Target, enoyl-[acyl-carrier-protein] reductase [NADPH] FabL: MTTHTLEGKNVLIAGGGKNLGGLVARQVAEAGANVAIHYNSESSRPDAEETLAAVEAAGVKGVLLTGDLTQPANVEKLFADAASALGPIDIAFNTVGKVLRKPIVETTEEEFDEMFAVNAKAAYFFIKEAGKNLADNGKIVTMATSLLAAFTDGYSTYAGGKAPVEHFTRAAAKEYAERGISVVTLAPGPMDTPFLYGQETPERVEFLKSQAMGDQLTKIEDIAPIVRFLTTDGWWITGQTIFPNGGFSTR

Starting nanobody (VHH): QVQLQESGGGLVQAGGSLRLSCAASAAIYRNYVMGWYRQAPGKERAAAAAAGQGGNTYAADSVKGRFTISRDNAKNTVYLQMNSLKPEDTAVYYCAAESFDYSDFSYWGQGTQVTVSS

Predicted structure:
Amino acid sequence: MTTHTLEGKNVLIAGGGKNLGGLVARQVAEAGANVAIHYNSESSRPDAEETLAAVEAAGVKGVLLTGDLTQPANVEKLFADAASALGPIDIAFNTVGKVLRKPIVETTEEEFDEMFAVNAKAAYFFIKEAGKNLADNGKIVTMATSLLAAFTDGYSTYAGGKAPVEHFTRAAAKEYAERGISVVTLAPGPMDTPFLYGQETPERVEFLKSQAMGDQLTKIEDIAPIVRFLTTDGWWITGQTIFPNGGFSTR
Amino acid sequence: QVQLQESGGGLVQAGGSLRLSCAASAAIYRNYVMGWYRQAPGKERAAAAAAGQGGNTYAADSVKGRFTISRDNAKNTVYLQMNSLKPEDTAVYYCAAESFDYSDFSYWGQGTQVTVSS
Repeated sequence: MTTHTLEGKNVLIAGGGKNLGGLVARQVAEAGANVAIHYNSESSRPDAEETLAAVEAAGVKGVLLTGDLTQPANVEKLFADAASALGPIDIAFNTVGKVLRKPIVETTEEEFDEMFAVNAKAAYFFIKEAGKNLADNGKIVTMATSLLAAFTDGYSTYAGGKAPVEHFTRAAAKEYAERGISVVTLAPGPMDTPFLYGQETPERVEFLKSQAMGDQLTKIEDIAPIVRFLTTDGWWITGQTIFPNGGFSTR
Repeated sequence: QVQLQESGGGLVQAGGSLRLSCAASAAIYRNYVMGWYRQAPGKERAAAAAAGQGGNTYAADSVKGRFTISRDNAKNTVYLQMNSLKPEDTAVYYCAAESFDYSDFSYWGQGTQVTVSS
């Protein structure tokens, strides 16, 4: 019987430099896990270094890794380097994603390609490499959006680019089942971030809040404990997409 | 290489004004929420202002009414007009372009120092 605890486990977090990935990195480190923190580009490195410092301050091993995960070779390298630095990886968490709000008729081929590369392609190859490299009885957590079950104007490539991740998760959970690898996707609602308030009008923000309990947006502090739960006591939840959004949408 | 370039920082007397500029590549400028973070000595980095692709803007409560963010679409440049500056506004100011969700997908400038003397 394999226990599902974080003490001594090795966790790889793509997009682990800040925001949700950074908070999860800190929380799993405080629970005794070693953490490989991936960041996307040199401009993100200062945030990733701050997260690494917090991980190391918790008394565990941390490592910074980088690379553009829209390139499958970089995803393969990421898992190899994480394992080289920490030993076999038990848990892989992918937070890499990108949002674009734009009318369909104004969206360029380049913008479409970038949205699908970051949101769909990178996730697919992250799941592939996790399946190749994770220890038995491990966990894969990926991210989508509540826009899979709700509508907000202008997010066609965001919702479209994240939609495949639900189905990648269903397939991977079946294919990896013999090895006891649990695979789950989280699809949060609109996030309470300063830049959301720059993007959305006050009226739209009020509408988004009104759709959730307590008239609130989702915070990373609402989501990070769910990720922790899914990697421990929630290991039996596999092949599922979970919508932790305060009731913003239902399905 | 450099995707966001800040300028306009410096030393200013309390009550004075500064305008920060951030030049961005066309792709970043068009497709991201642009804004400014600041980090005062010994404090966490915090958002000061943001301007969305559609012209909507945000300013943190601590600077509301004093700081105004604006965009010049012809120059792919975002400005932070800082008026009525106070010593507590002393910080490194970072231009940022963010995806405004749970991810860490963002671009950052190198930062520009603003020092407000009494």

The site spans target loops around K18, N40 and K98 and a helical stretch from P194 to Q199. Numbering is sequential along each chain, without an antibody scheme. All structures and binding effects here are computed, not measured. The template is the best design so far.

## Round 1

Q: How does F100I change predicted affinity?

A: Predicted affinity rises, and I100 joins the template. This CDR3 residue loses target Y155 but still packs against V99, F195, L196 and Q199, suggesting that a smaller, branched hydrophobe fits this largely nonpolar patch better.

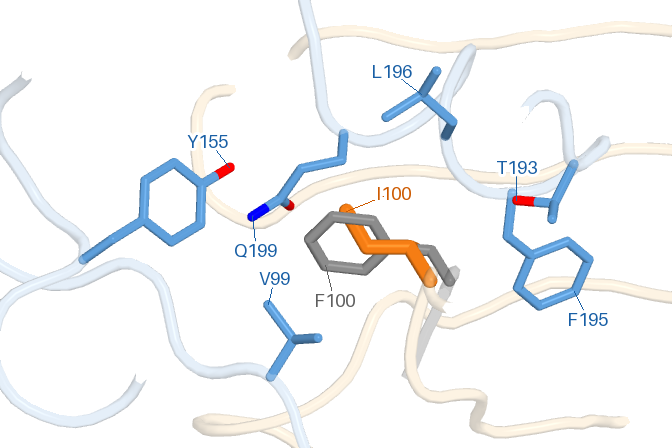
F100I (old side chain gray, new orange) with target V99, Y155, F195 and L196 (blue). Here and below, any dashes link polar atoms that lie close in one sampled model; the text goes by what most predictions agree on, which may be fewer bonds.

## Round 2

Q: With D104G, would the modelled complex be more or less stable?

A: More stable in the model, so G104 stays. Glycine largely gives up aspartate's packing against target G15 and K18 and loses its hydrogen bond to N40. Extra room or backbone freedom may compensate, as may a new salt bridge from binder R30 to target E110.

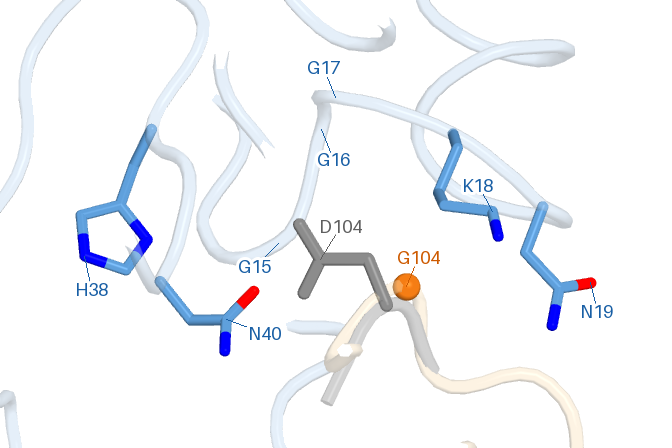
D104G with target G15, K18, N19 and N40.

## Round 3

Q: Where does E98D stand against the template in predicted binding?

A: Far behind. Both CDR3 acids pair with target K18 and touch F195, so local contacts do not explain the drop. Elsewhere, binder D101 and Y102 lose backbone hydrogen bonds to target N19 and L20.

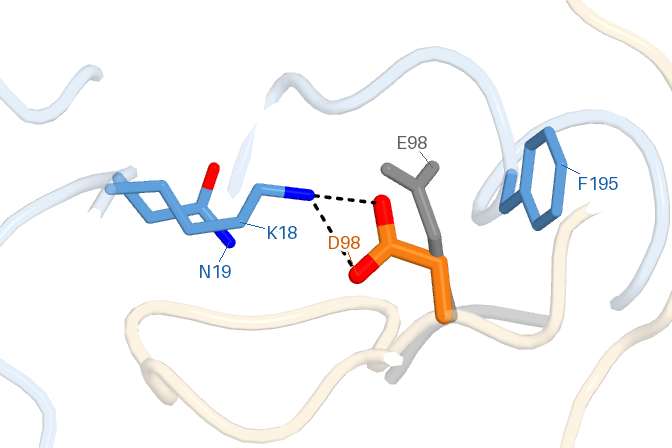
E98D with target K18, N19 and F195.

## Round 4

Q: Does E98V gain or lose affinity?

A: It loses much predicted affinity. Valine still touches target F195 but cannot form the salt bridge to K18, which probably contributes.

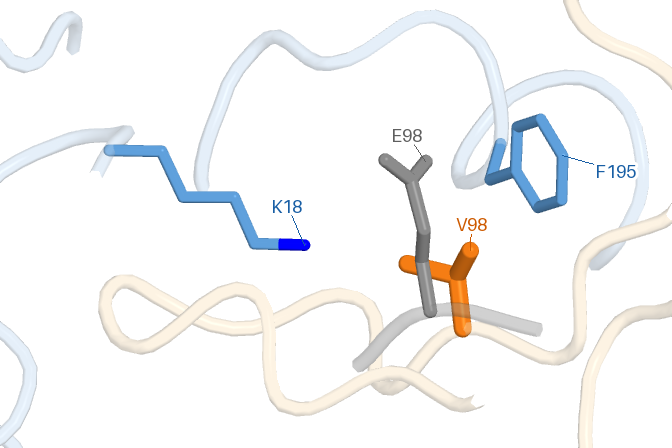
E98V with target K18 and F195.

## Round 5

Q: Does S106D enhance binding?

A: No, predicted binding is greatly diminished. This CDR3 position trades backbone hydrogen bonds to target N40 and S41 for a salt bridge to K18, apparently a poor exchange.

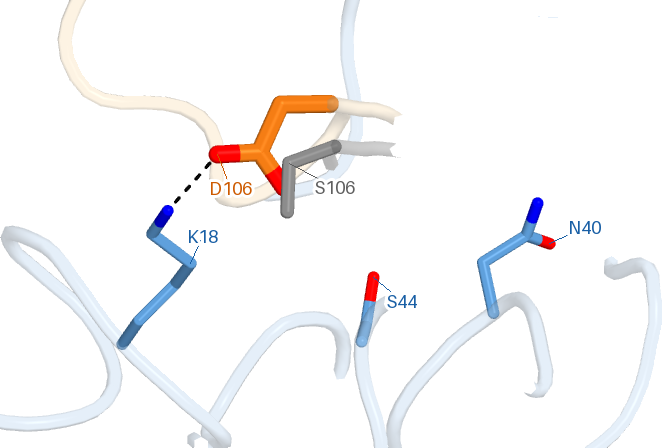
S106D with target K18, N40 and S44.

## Round 6

Q: What happens to predicted affinity with Q53F+I100F?

A: It falls sharply. In CDR2, F53 contacts target Q199 but loses L100. Binder F100 regains target Y155 but lacks isoleucine's backbone hydrogen bond to T193. Round 1 casts suspicion on the reversal, though neither substitution is isolated here.

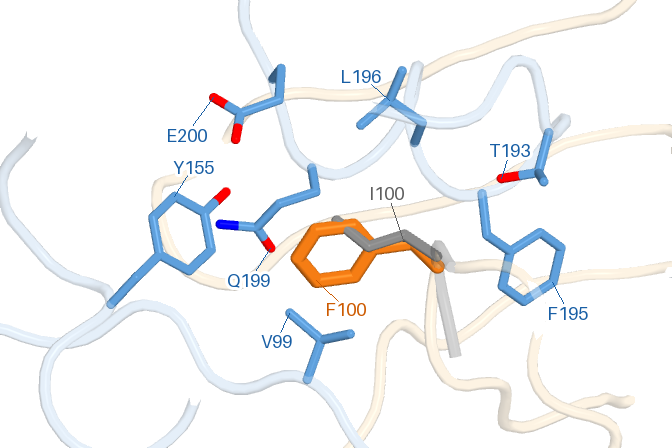
I100F with target V99, Y155, T193 and F195.

## Round 7

Q: Would S99L make the complex more or less stable?

A: Much less stable, by prediction, with no reliable binding pose. Serine in CDR3 only grazes target G97, K98, V99 and T193, but there may be no room for leucine.

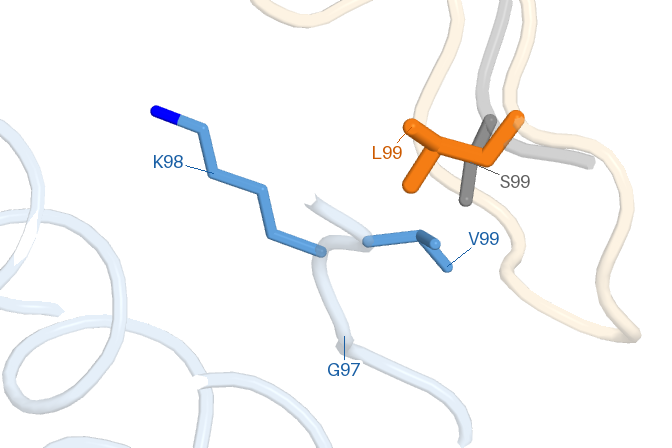
S99L with target G97, K98 and V99.

## Round 8

Q: Where does F105Y place relative to the template?

A: Ahead in predicted binding, and Y105 is kept. Either CDR3 ring rests against target H38, N40 and V96. The hydroxyl may suit these partly polar surroundings, though no new contact explains the gain.

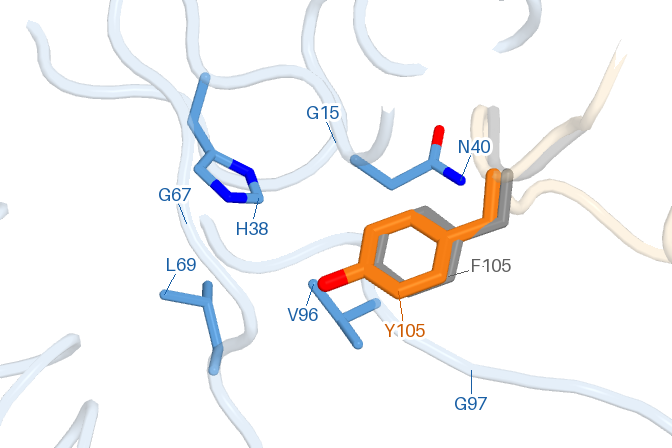
F105Y with target H38, N40 and V96.

## Round 9

Q: Is affinity gained or lost with Y102N?

A: A large loss is predicted. The CDR3 tyrosine packs against target L20, T95, M143, A144 and P188 and hydrogen-bonds to N19, L20, A144 and K162. Asparagine merely touches target N19 and M191, and seems too short to fill this pocket.

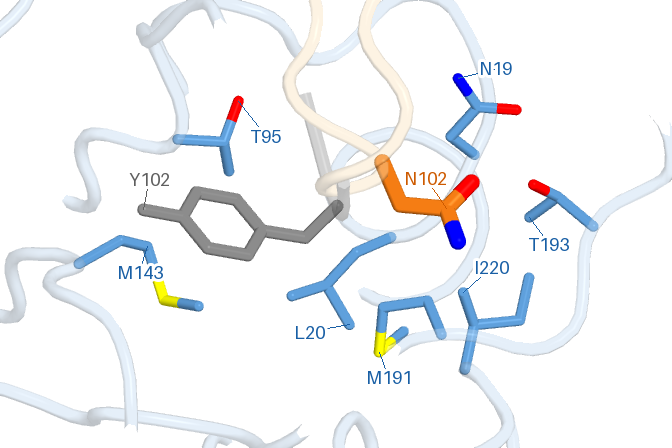
Y102N with target N19, L20, T95, M143 and M191.

## Round 10

Q: Is binding enhanced by A51K+G52R?

A: No, predicted binding drops steeply, and no dependable pose emerges. In the template's CDR2, A51 skims target G198 and G52 hydrogen-bonds to it, backbone to backbone. Either long, charged replacement could disrupt that close approach.

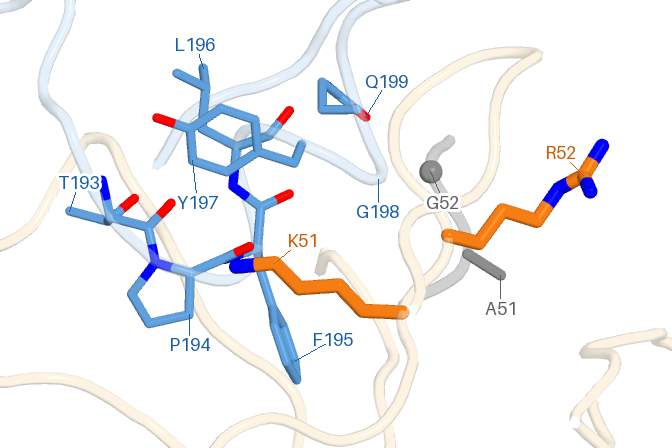
A51K+G52R laid onto the earlier design's pose, with target Y197, G198 and Q199.

## Round 11

Q: How does predicted affinity respond to G35D?

A: It falls heavily, leaving the binder's placement uncertain. This CDR1 glycine lies just beside target F195, where aspartate would probably bury a charge against a nonpolar ring.

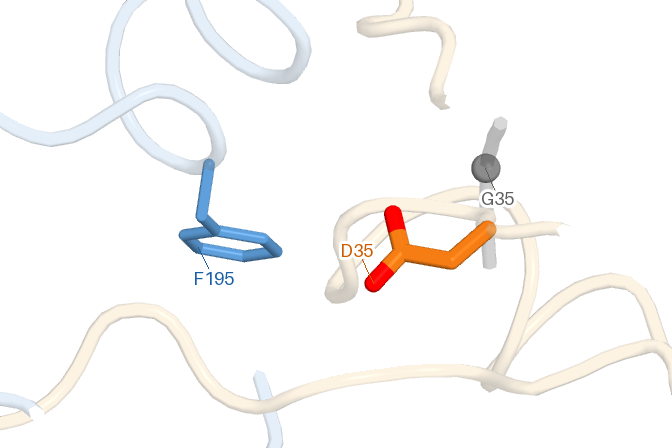
G35D with target F195.

## Round 12

Q: If Y107R went in, would the complex be more or less stable?

A: Far less stable in the model. The CDR3 tyrosine leans on target S41. Arginine yields no trustworthy pose, so the cause is unclear.

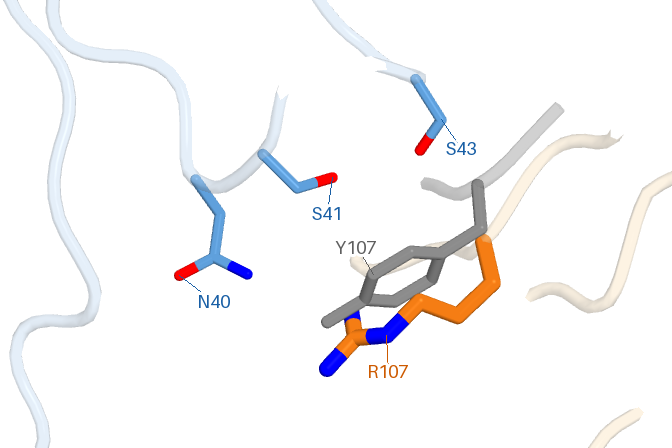
Y107R with target N40, S41 and S43.

## Round 13

Q: Where does G52V stand in predicted binding?

A: Far behind the template, without a convincing pose. This substitution stands alone, supporting the idea that the backbone hydrogen bond to target G198 depends on glycine's small size or flexibility.

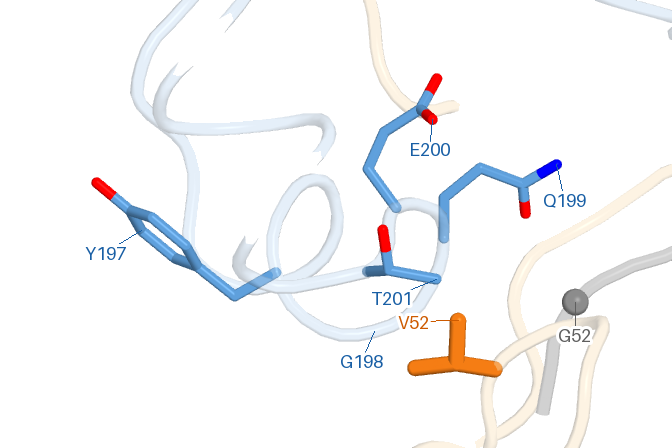
G52V with target Y197, G198 and Q199.

## Round 14

Q: Does N31T+Y58W gain or lose affinity?

A: It gains predicted affinity, and both enter the template. In CDR1, T31 keeps the hydrogen bond and packing with target K98 but loses E114. In CDR2, W58 offers target Y197 a larger ring. Binder S99 also gains packing against target K98. Neither substitution can be credited alone.

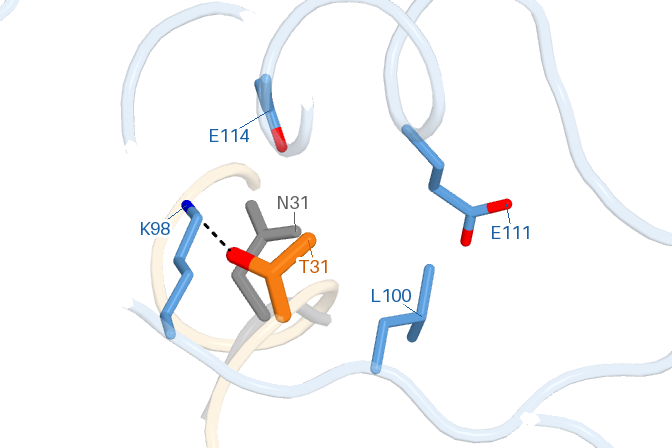
N31T with target K98, L100, E111 and E114.

## Round 15

Q: Does Y107I enhance binding?

A: No, predicted binding is much diminished. Isoleucine loses the packing against target S41 and only brushes S43. Together with round 12, this suggests that tyrosine's flat ring matters here.

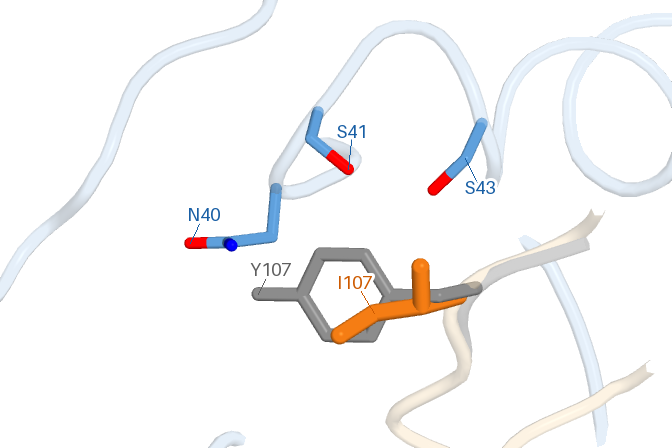
Y107I with target N40, S41 and S43.

## Round 16

Q: How does E98D change predicted affinity on the current template?

A: Predicted affinity holds about steady, and the template keeps E98. Contacts with target K18 and F195 again survive. The backbone bonds lost in round 3 are not lost here, although binder Q53 sheds contacts. The cost of a shorter acid apparently depends on the surrounding design.

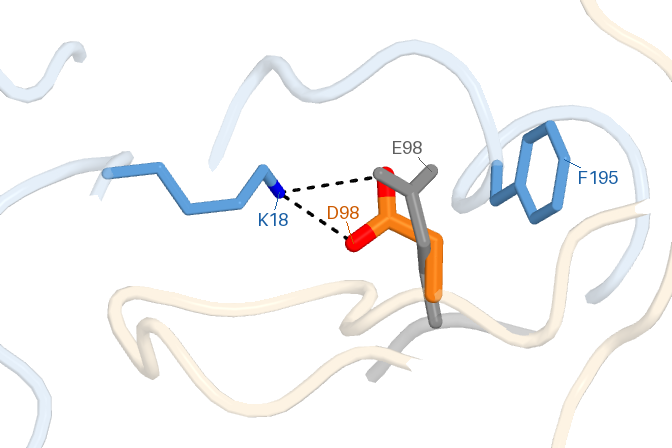
E98D with target K18 and F195.

## Round 17

Q: Would W58V leave the complex more or less stable?

A: About equally stable by prediction, so W58 remains. Valine keeps contact with target Y197 and adds G198, suggesting that a large ring is unnecessary.

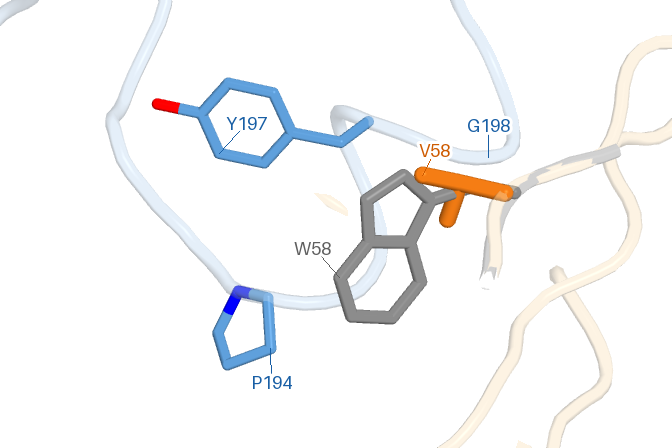
W58V with target P194, Y197 and G198.

## The resulting design

The best design carries N31T+Y58W+F100I+D104G+F105Y and is predicted to bind far better than the starting nanobody.

Its sequence: QVQLQESGGGLVQAGGSLRLSCAASAAIYRTYVMGWYRQAPGKERAAAAAAGQGGNTWAADSVKGRFTISRDNAKNTVYLQMNSLKPEDTAVYYCAAESIDYSGYSYWGQGTQVTVSS

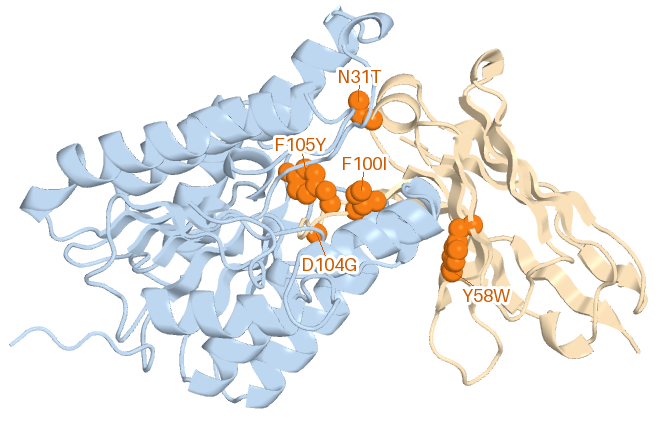
The whole final complex, target pale blue and binder pale orange, with changed side chains as orange spheres.

The predictions favor an interface led by CDR3. Binder Y102 fills the pocket by target L20, M143 and K162, supplying both a ring and hydrogen bonds. Isoleucine is preferred to phenylalanine at binder position 100, against target V99, F195 and L196. Along the same binder loop, the favored residues are glycine at 104, tyrosine at 105 and 107, and serine at 99 and 106. Binder position 98 wants an acid facing target K18, with glutamate the safer choice. Outside CDR3, binder T31 hydrogen-bonds to target K98, while binder position 58 accepts tryptophan or valine against target Y197.

The predictions argue against adding bulk or charge at binder G35, G52 and S99, replacing binder Y102 or Y107 with nonaromatic residues, and sacrificing the backbone hydrogen bonds of binder S106 for a salt bridge.